Student: The target is a BppU N-terminal domain-containing protein from an uncultured Caudovirales phage, possibly just one domain of it: MSLNFSHIKADTFDQVNFELKINDVAKNLTGAIIRMQLRTNADNVTPALSLTSVGSAGITITSPTAGLFRINTQIIDIPVYDYEYDIEIKFADNTVKTYVQGIFSITQEITR

The starting binder is an antibody Fv: VH: QVQLQQSGAEVMKPGASVKISCKGTGYTFTYYNIEWVKQRPGHGLERIGEINPKSGVANYNEKFRGKATFTADKSSKTAYMQLSSLTSEDSAVYYCARASHYFGWMGYWGQGTSVTVSS VL: DVLMTQTPLSLPVSLGDQASISCRSSQSLENRFGINKLEWYLQKPGQSPKLLIYKASNRASGVPDRFSGSGSGTDFTLKISRVEAEDLGVYYCFQTQHKTATFGGGTKLEIK

Here is the predicted structure of the unmutated complex.
């Protein structure tokens, strides 16, 4: 799934809810770990932003058996740029899949 | 009127260190990374790396790891590059640059700082 | 590392001519979203480089429409429809798709 975001630097990013289904059947997220990273280029050793479902650090699995998770409401205050991102899910059986990817654009506010 | 103003030319002896400054004006300094680029005569342009001036996190081209060190001072709106253990290979013009606010990697450039390493 | 090859090394022209400059990469510069991570820069004599083209074909702000970028994958072209004296200098392509973001060797555009 390709999904692009546009967000004003240092504004509150409103939560985004996801439902994961395979052939209209909810994918069980029990024991899964979800990660999302934003990067500018391949030279970045550290991503510009790193979110994880571990400890609900920017991502929360809201109903594992229903395949529900979200990107949490949070302040996003990284440099102005068009970042590449994906959302990776590591399942309890150690299967790793990327389900969501796209461009995450950070822009500067006009009103000051 | 984004401007990147670099420090003046430097003449250095082998083995010394030099620190080049890049002051950013006309924009919010902490909002954009600062890129550093080397240009030797006859060798074209070579990207050294970048710094996030808010966090201080730097990323280096592996070729320059241990040679170049980036810092930034938010209060003076100035980024710095230090080159250590200078040799004749370090004689070049060095540029700082900032990303364009709509696109691109290096939309705004400083005027360049010439470093000459001679005995 | 990605090898970036520009041709020709030197391109003598008369004012008003069309000019065509080639940049070839050893690996595809197209990301998984179909975006070609290639830029063109002009360095006029005694000046700093200036961004002309980003994402292979988009003109930067203030760049005249006589400049056009095209190509995809490994083969890219910068065209100048009618060369003016202010267009003289060295043109560099630059890739940001692969680790160690890399400039091409340059193409000098000069008067015959």
């Amino acid at each position: 799934m390709s999904l692009n975001f546009s967000h004003i630097k240092a504004d509150t990013f409103d939560q985004v809810n996801f439902e994961l289904k395979i052939n209209d059947v909810a994918k069980n997220l029990t024991g899964a770990i979800i990660r999302m990273q934003l990067r500018t280029n391949a030279d970045n050793v550290t991503p510009a932003l790193s979110l994880t479902s571990v400890g609900s650090a920017g991502i929360t699995i809201t109903s594992p058996t229903a395949g529900l998770f979200r990107i949490n409401t949070q302040i996003i205050d990284i440099p102005v740029y068009d970042y590449e991102y994906d959302i990776e899910i590591k399942f309890a059986d150690n299967t790793v899949k990327t389900y969501v990817q796209g461009i995450f654009s950070i822009t500067q506010e006009i009103t000051r | 009127q984004v401007q990147l103003q670099q420090s003046g030319a430097e003449v250095m002896k082998p083995g010394a260190s030099v620190k080049i400054s890049c002051k950013g004006t006309g924009y919010t300094f902490t909002y954009y990374n600062i890129e550093w680029v080397k240009q030797r005569p006859g060798h074209g342009l070579e990207r050294i790396g970048e710094i996030n001036p808010k966090s201080g996190v730097a990323n280096y081209n592996e070729k320059f790891r241990g040679k170049a060190t980036f810092t930034a001072d938010k209060s003076s709106k100035t980024a710095y590059m230090q080159l250590s253990s200078l040799t004749s290979e370090d004689s070049a013009v060095y540029y700082c640059a900032r990303a364009s606010h709509y696109f691109g990697w290096m939309g705004y450039w400083g005027q360049g700082t010439s470093v000459t390493v001679s005995s | 590392d990605v090898l970036m090859t520009q041709t020709p090394l030197s391109l003598p022209v008369s004012l008003g001519d069309q000019a065509s400059i080639s940049c070839r990469s050893s690996q595809s510069l197209e990301n998984r979203f179909g975006i070609n991570k290639l830029e063109w820069y002009l360095q006029k004599p005694g000046q700093s480089p200036k961004l002309l083209i980003y994402k292979a074909s988009n003109r930067a702000s203030g760049v005249p429409d006589r400049f056009s970028g095209s190509g995809s994958g490994t083969d890219f072209t910068l065209k100048i429809s009618r060369v003016e004296a202010e267009d003289l200098g060295v043109y560099y392509c630059f890739q940001t798709q692969h680790k160690t973001a890399t400039f091409g060797g340059g193409t000098k555009l000069e008067i015959k």

Where do they meet?

Tutor: On a patch of strands and loops. H: and L: mark the antibody's heavy and light chains, target residues have no prefix, and numbering is sequential along each chain. H:Y31 and H:Y32 lie against V80 and reach Q108, while L:F33 and L:I35 cover I103. Several acidic residues form salt bridges, including D77 with H:K54, D82 with L:K55, E84 with L:K37 and D86 with L:R32. However believable, the structures and binding effects here are all computed, not measured.

Student: What happens with H:Y31K, H:W105P and L:I35V together?

Tutor: This mutant is predicted to weaken binding greatly, so the starting design remains our baseline. Originally H:Y31 touches K9, V80, Q108 and E109, H:W105 touches N41, and L:I35 touches I103. The mutant cannot be placed reliably on the target, so there are no new contacts to compare, and no single substitution can be blamed.

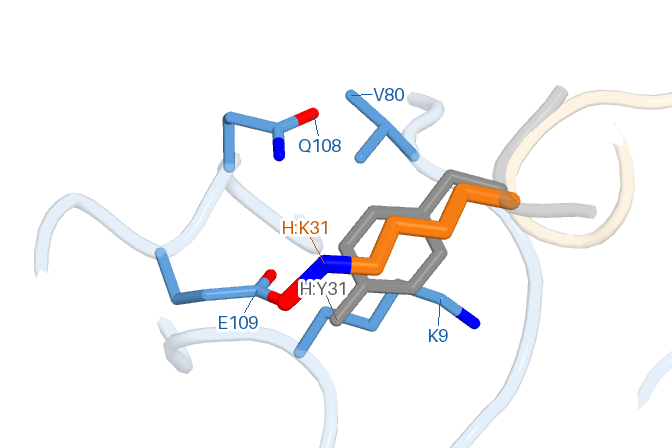
H:Y31K is shown with K9, V80, Q108 and E109, the old side chain in gray, the new one in orange and target residues in blue. These views use one predicted model apiece and draw its polar contacts as dashes; the discussion ignores those that don't recur across predictions.

Student: What about H:A99L, in CDR-H3?

Tutor: It is predicted to strengthen binding greatly and becomes the baseline. Alanine makes no consistent contact, whereas leucine reaches V80 and Y81. H:F103 also settles against Y81 and L:N31 against E84, although L:I35 leaves I103. The longer nonpolar side chain probably fills space beside a hydrophobic patch.

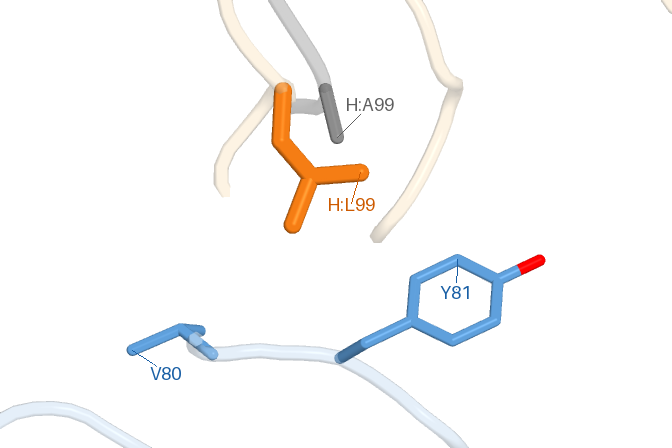
H:A99L is shown with target residues V80 and Y81.

Student: And L:H98Y, in CDR-L3?

Tutor: Predicted binding is essentially unchanged, and the baseline keeps histidine. Its hydrogen bond to D43 gives way to tyrosine resting against D43 and a backbone hydrogen bond with N41, while L:K99 gains contact with V45. The gains and the loss may simply cancel.

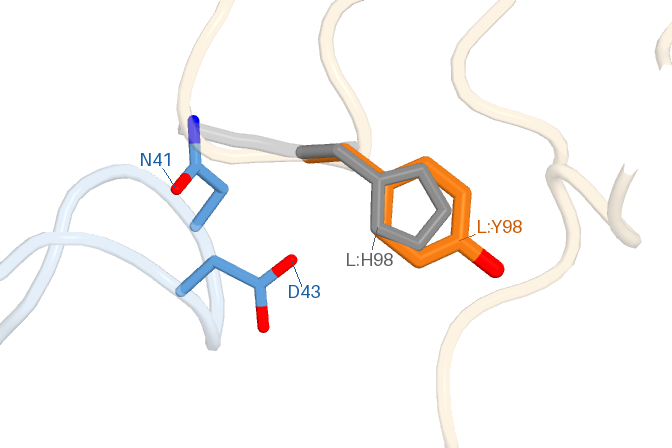
L:H98Y is shown with target residues N41 and D43.

Student: Suppose H:W105R, L:Q97N and L:H98Y come together.

Tutor: The combination is predicted to strengthen binding, and all three enter the baseline. H:R105 lies against Y81 and hydrogen-bonds to it, as the tryptophan does in the preceding baseline. L:N97, like the glutamine, only grazes N41, D43 and E84, and L:Y98 trades the D43 hydrogen bond for packing. Elsewhere, L:I35 regains I103 and L:K99 adds a backbone hydrogen bond with N41. Arginine may suit this acidic surface, but its contribution is not isolated.

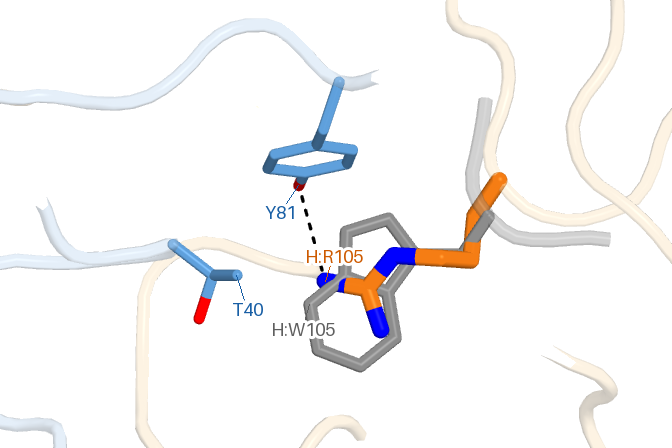
H:W105R is shown with target residues T40 and Y81.

Student: How does L:K99L fare?

Tutor: It leaves predicted binding about level and is not kept. Leucine retains the backbone hydrogen bond with D43 but leans against N44 instead of D43, and L:T96 takes over the backbone bond with N41. L:K37 loses its links to T40 and E84. Backbone bonds need no particular side chain, which may explain the tolerance.

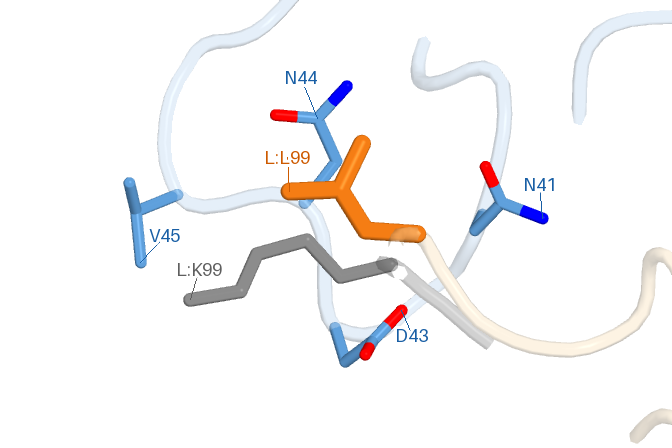
L:K99L is shown with target residues N41, D43, N44 and V45.

Student: What do H:T28H, H:Y31F and H:R105W do?

Tutor: Together they are predicted to weaken binding, so the baseline stands. H:H28 exchanges threonine's hydrogen bond to Q108 for one to E109, and touches Q108 and R112. H:F31 keeps K9, Q108 and the backbone bond with V80, but lacks the hydroxyl and loses E109. H:W105 makes the same Y81 contacts as arginine. The missing hydroxyl or positive charge could matter, as could H:K54 now sitting near the similarly charged K9.

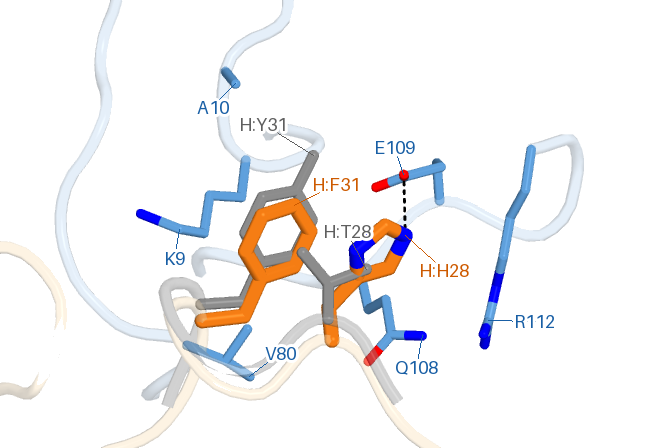
H:Y31F and H:T28H are shown with target residues K9, V80, Q108, E109 and R112.

Student: What is the effect of L:K55V, in CDR-L2?

Tutor: A large weakening of binding is predicted, and lysine stays. Its salt bridge with D82 disappears, and the short, uncharged valine finds no lasting partner. H:F103 gains a backbone hydrogen bond with D82 but leaves V80 and Y81, and H:L99 leaves V80. The salt bridge may therefore also help hold CDR-H3 against the hydrophobic patch.

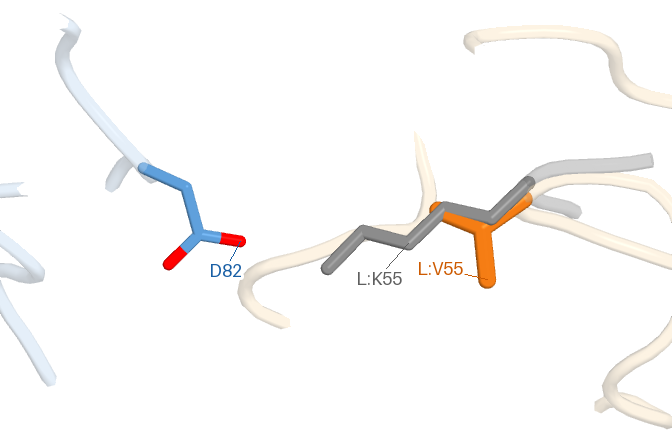
L:K55V is shown with target residue D82.

Student: And the mutant with H:T28N, H:F103M and L:R32W?

Tutor: It is predicted to weaken binding sharply and is set aside. In the baseline, H:T28 hydrogen-bonds to Q108, H:F103 spreads over V80, Y81 and D82, and L:R32 pairs with D86 and hydrogen-bonds to Q101. No trustworthy arrangement emerges for the mutant. Tryptophan cannot replace a salt bridge, but that is only one possible cause.

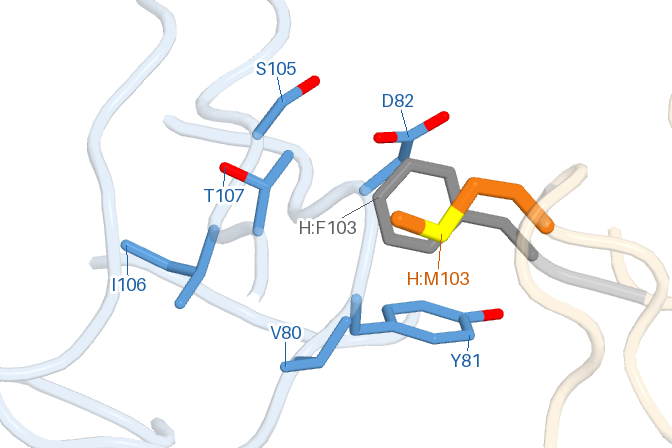
H:F103M is shown with target residues V80, Y81, D82, S105, I106 and T107.

Student: What does H:L99E do?

Tutor: Glutamate is predicted to weaken binding severely, so leucine remains. Instead of covering V80 and Y81, the new side chain touches T40 and hydrogen-bonds to it, and the antibody shifts. H:Y31 and H:Y32 move onto P79, H:Y31 loses K9 and its backbone bond with V80, and H:T28 loses Q108. A negative charge probably fits poorly on a nonpolar patch with acidic neighbours.

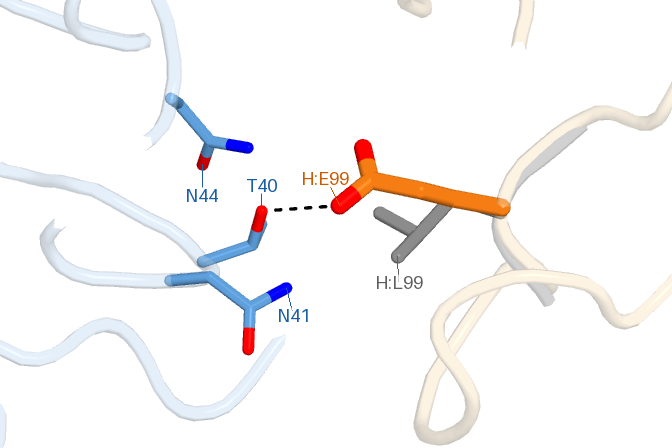
H:L99E is shown with target residues T40, N41 and N44, with the old binder overlaid on the new pose.

Student: How about H:L99F with L:N31W and L:F33Q?

Tutor: Binding is predicted to weaken, and none is adopted. H:F99 still reaches V80 and Y81 and adds D82. L:W31 gives up asparagine's hydrogen bond to E84, lying against that residue and the stretch from R39 to A42. L:Q33 keeps none of phenylalanine's contacts with E84, Q101, G102 and I103. The antibody shifts, and H:F103 leaves the target patch as H:H101 moves in. The added bulk apparently fails to repay what is lost, though the three effects cannot be separated.

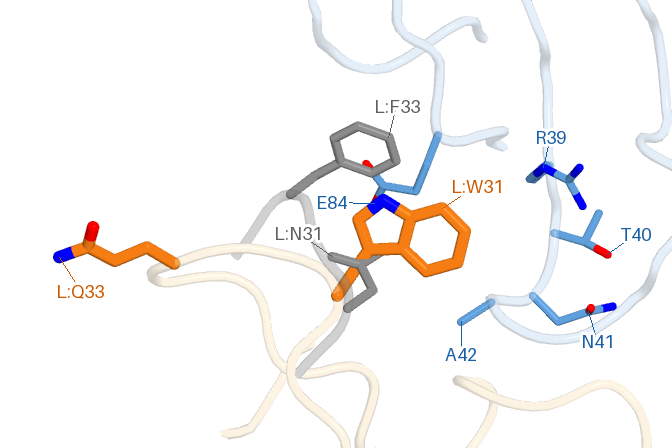
L:N31W and L:F33Q are shown with target residues R39 to A42 and E84, with the old binder overlaid on the new pose.

Student: What about H:N33L, in CDR-H1?

Tutor: It is predicted to weaken binding greatly, so asparagine stays. Both side chains touch P79, so the local contact does not explain the result. Elsewhere, H:L99 and H:F103 lose V80 and H:T28 loses Q108, despite additions such as a hydrogen bond from H:E50 to T40. Leucine may disturb how the neighbouring loops sit.

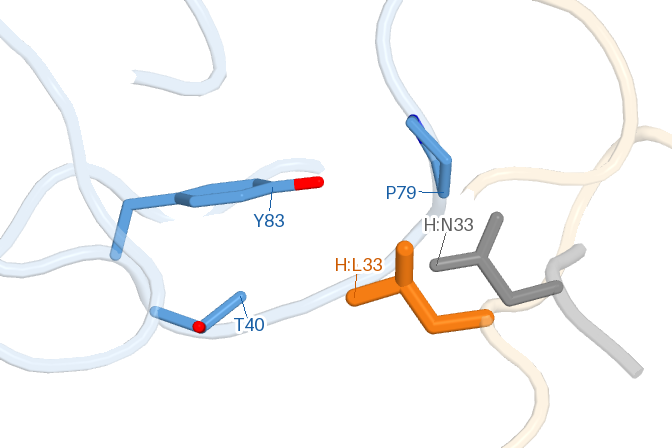
H:N33L is shown with target residues T40, P79 and Y83.

Student: What comes of H:T28S, H:Y32W and L:R32K?

Tutor: Much weaker binding is predicted, and the baseline holds. The original residues supply hydrogen bonds to Q108 from H:T28 and H:Y32, the tyrosine's contact with V80, and the links from L:R32 to D86 and Q101. Each substitution looks conservative, yet the mutant's placement is too uncertain to show which contacts survive.

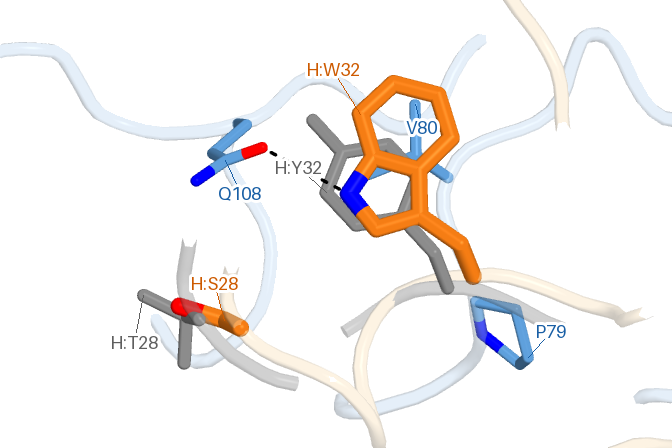
H:Y32W and H:T28S are shown with target residues P79, V80 and Q108.

Student: And H:Y32W alone?

Tutor: By itself it is predicted to weaken binding greatly, so tyrosine is retained. Tryptophan still touches V80 and hydrogen-bonds to Q108, leaving the drop unexplained by contacts. Perhaps the larger ring fits less comfortably. This substitution could account for the previous result, although that does not clear H:T28S or L:R32K.

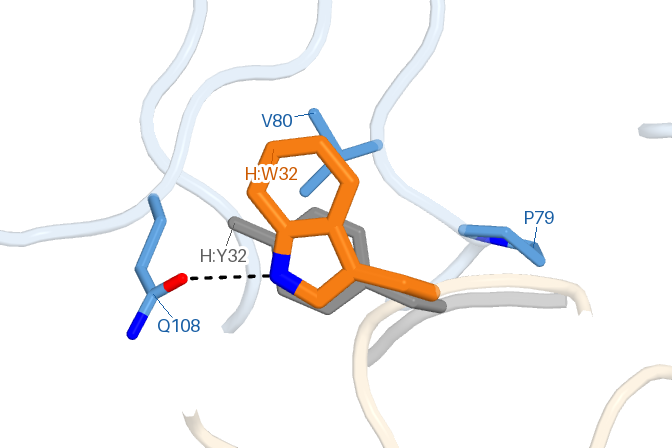
H:Y32W is shown with target residues P79, V80 and Q108.

Student: How does H:Y31D compare with the baseline?

Tutor: Aspartate is predicted to weaken binding and is not carried forward. The K9 contact and the backbone bond with V80 persist, but the contacts with Q108 and E109 vanish, along with the hydrogen bond from H:T28 to Q108. Aspartate is probably too short to span the surface tyrosine covers, and its charge may be unwelcome near E109.

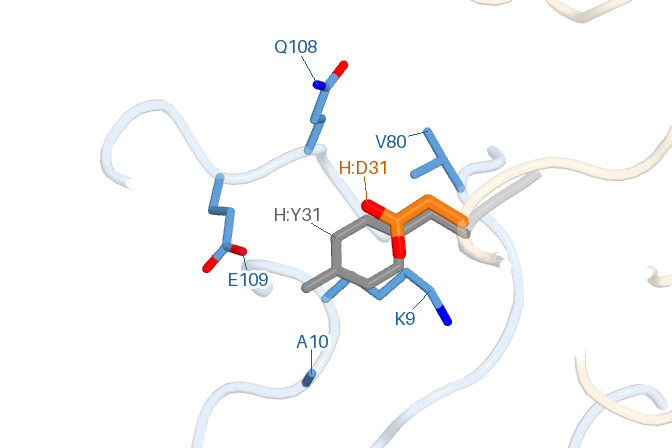
H:Y31D is shown with target residues K9, A10, V80, Q108 and E109.

Student: What happens with H:L99W, L:R32Q and L:Y98H?

Tutor: This mutant is predicted to weaken binding severely, leaving the baseline as it is. H:W99 touches T40, P79 and Y81 but not V80, and H:F103 loses V80, Y81 and D82. L:Q32 gives up D86 and Q101 and only brushes A42 and E84, while L:H98 recovers its hydrogen bond to D43. Crowding in CDR-H3 and the lost salt bridge are both plausible causes.

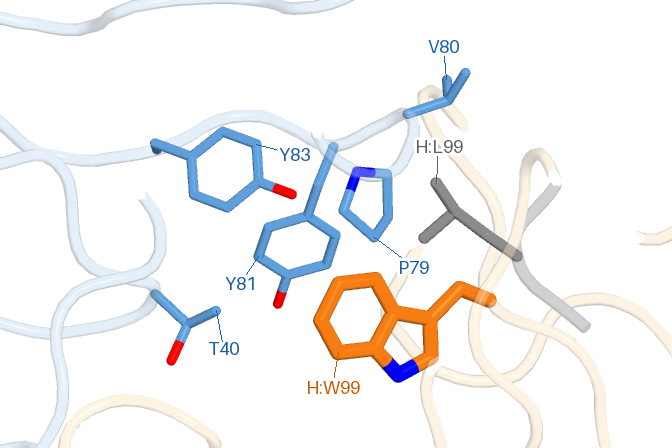
H:L99W is shown with target residues T40, P79, V80, Y81 and Y83.

Student: Which design comes out best overall?

Tutor: The one carrying H:A99L, H:W105R, L:Q97N and L:H98Y. It is predicted to bind much more strongly than the start, and its interface is modelled with confidence.

Its sequence is: VH: QVQLQQSGAEVMKPGASVKISCKGTGYTFTYYNIEWVKQRPGHGLERIGEINPKSGVANYNEKFRGKATFTADKSSKTAYMQLSSLTSEDSAVYYCARLSHYFGRMGYWGQGTSVTVSS VL: DVLMTQTPLSLPVSLGDQASISCRSSQSLENRFGINKLEWYLQKPGQSPKLLIYKASNRASGVPDRFSGSGSGTDFTLKISRVEAEDLGVYYCFQTNYKTATFGGGTKLEIK

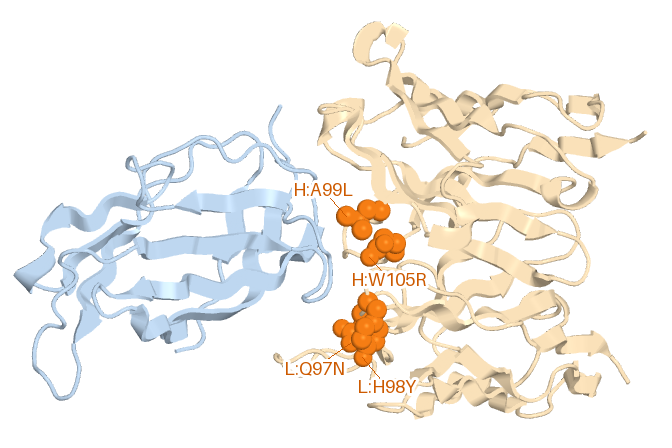
The whole final complex is shown with the target in pale blue, the binder in pale orange and the side chains that differ from the start as orange spheres.

Student: So what does this target want from a binder?

Tutor: The predictions favor nonpolar cover for V80 and Y81, with positive charges facing the surrounding acids. The clearest evidence supports a medium-sized hydrophobic side chain, leucine, at H:99, and a lysine at L:55 to meet D82. In CDR-H1 they favor tyrosine at H:31 to reach Q108 and E109, tyrosine at H:32 against V80, and asparagine at H:33 beside P79.

The modelled interface also uses the aromatic rings of H:F103 over V80 and Y81 and L:F33 over Q101 to I103, with arginines at L:32 for D86 and H:105 for Y81. Those positions change only in combinations, so their individual needs are less certain. L:98 and L:99 appear more forgiving.

The predictions argue against acidic residues at H:31 or H:99, tryptophan at H:32, leucine at H:33 and losing the D82 salt bridge. They also disfavor changes that draw H:L99 and H:F103 away from V80, even when new contacts appear elsewhere.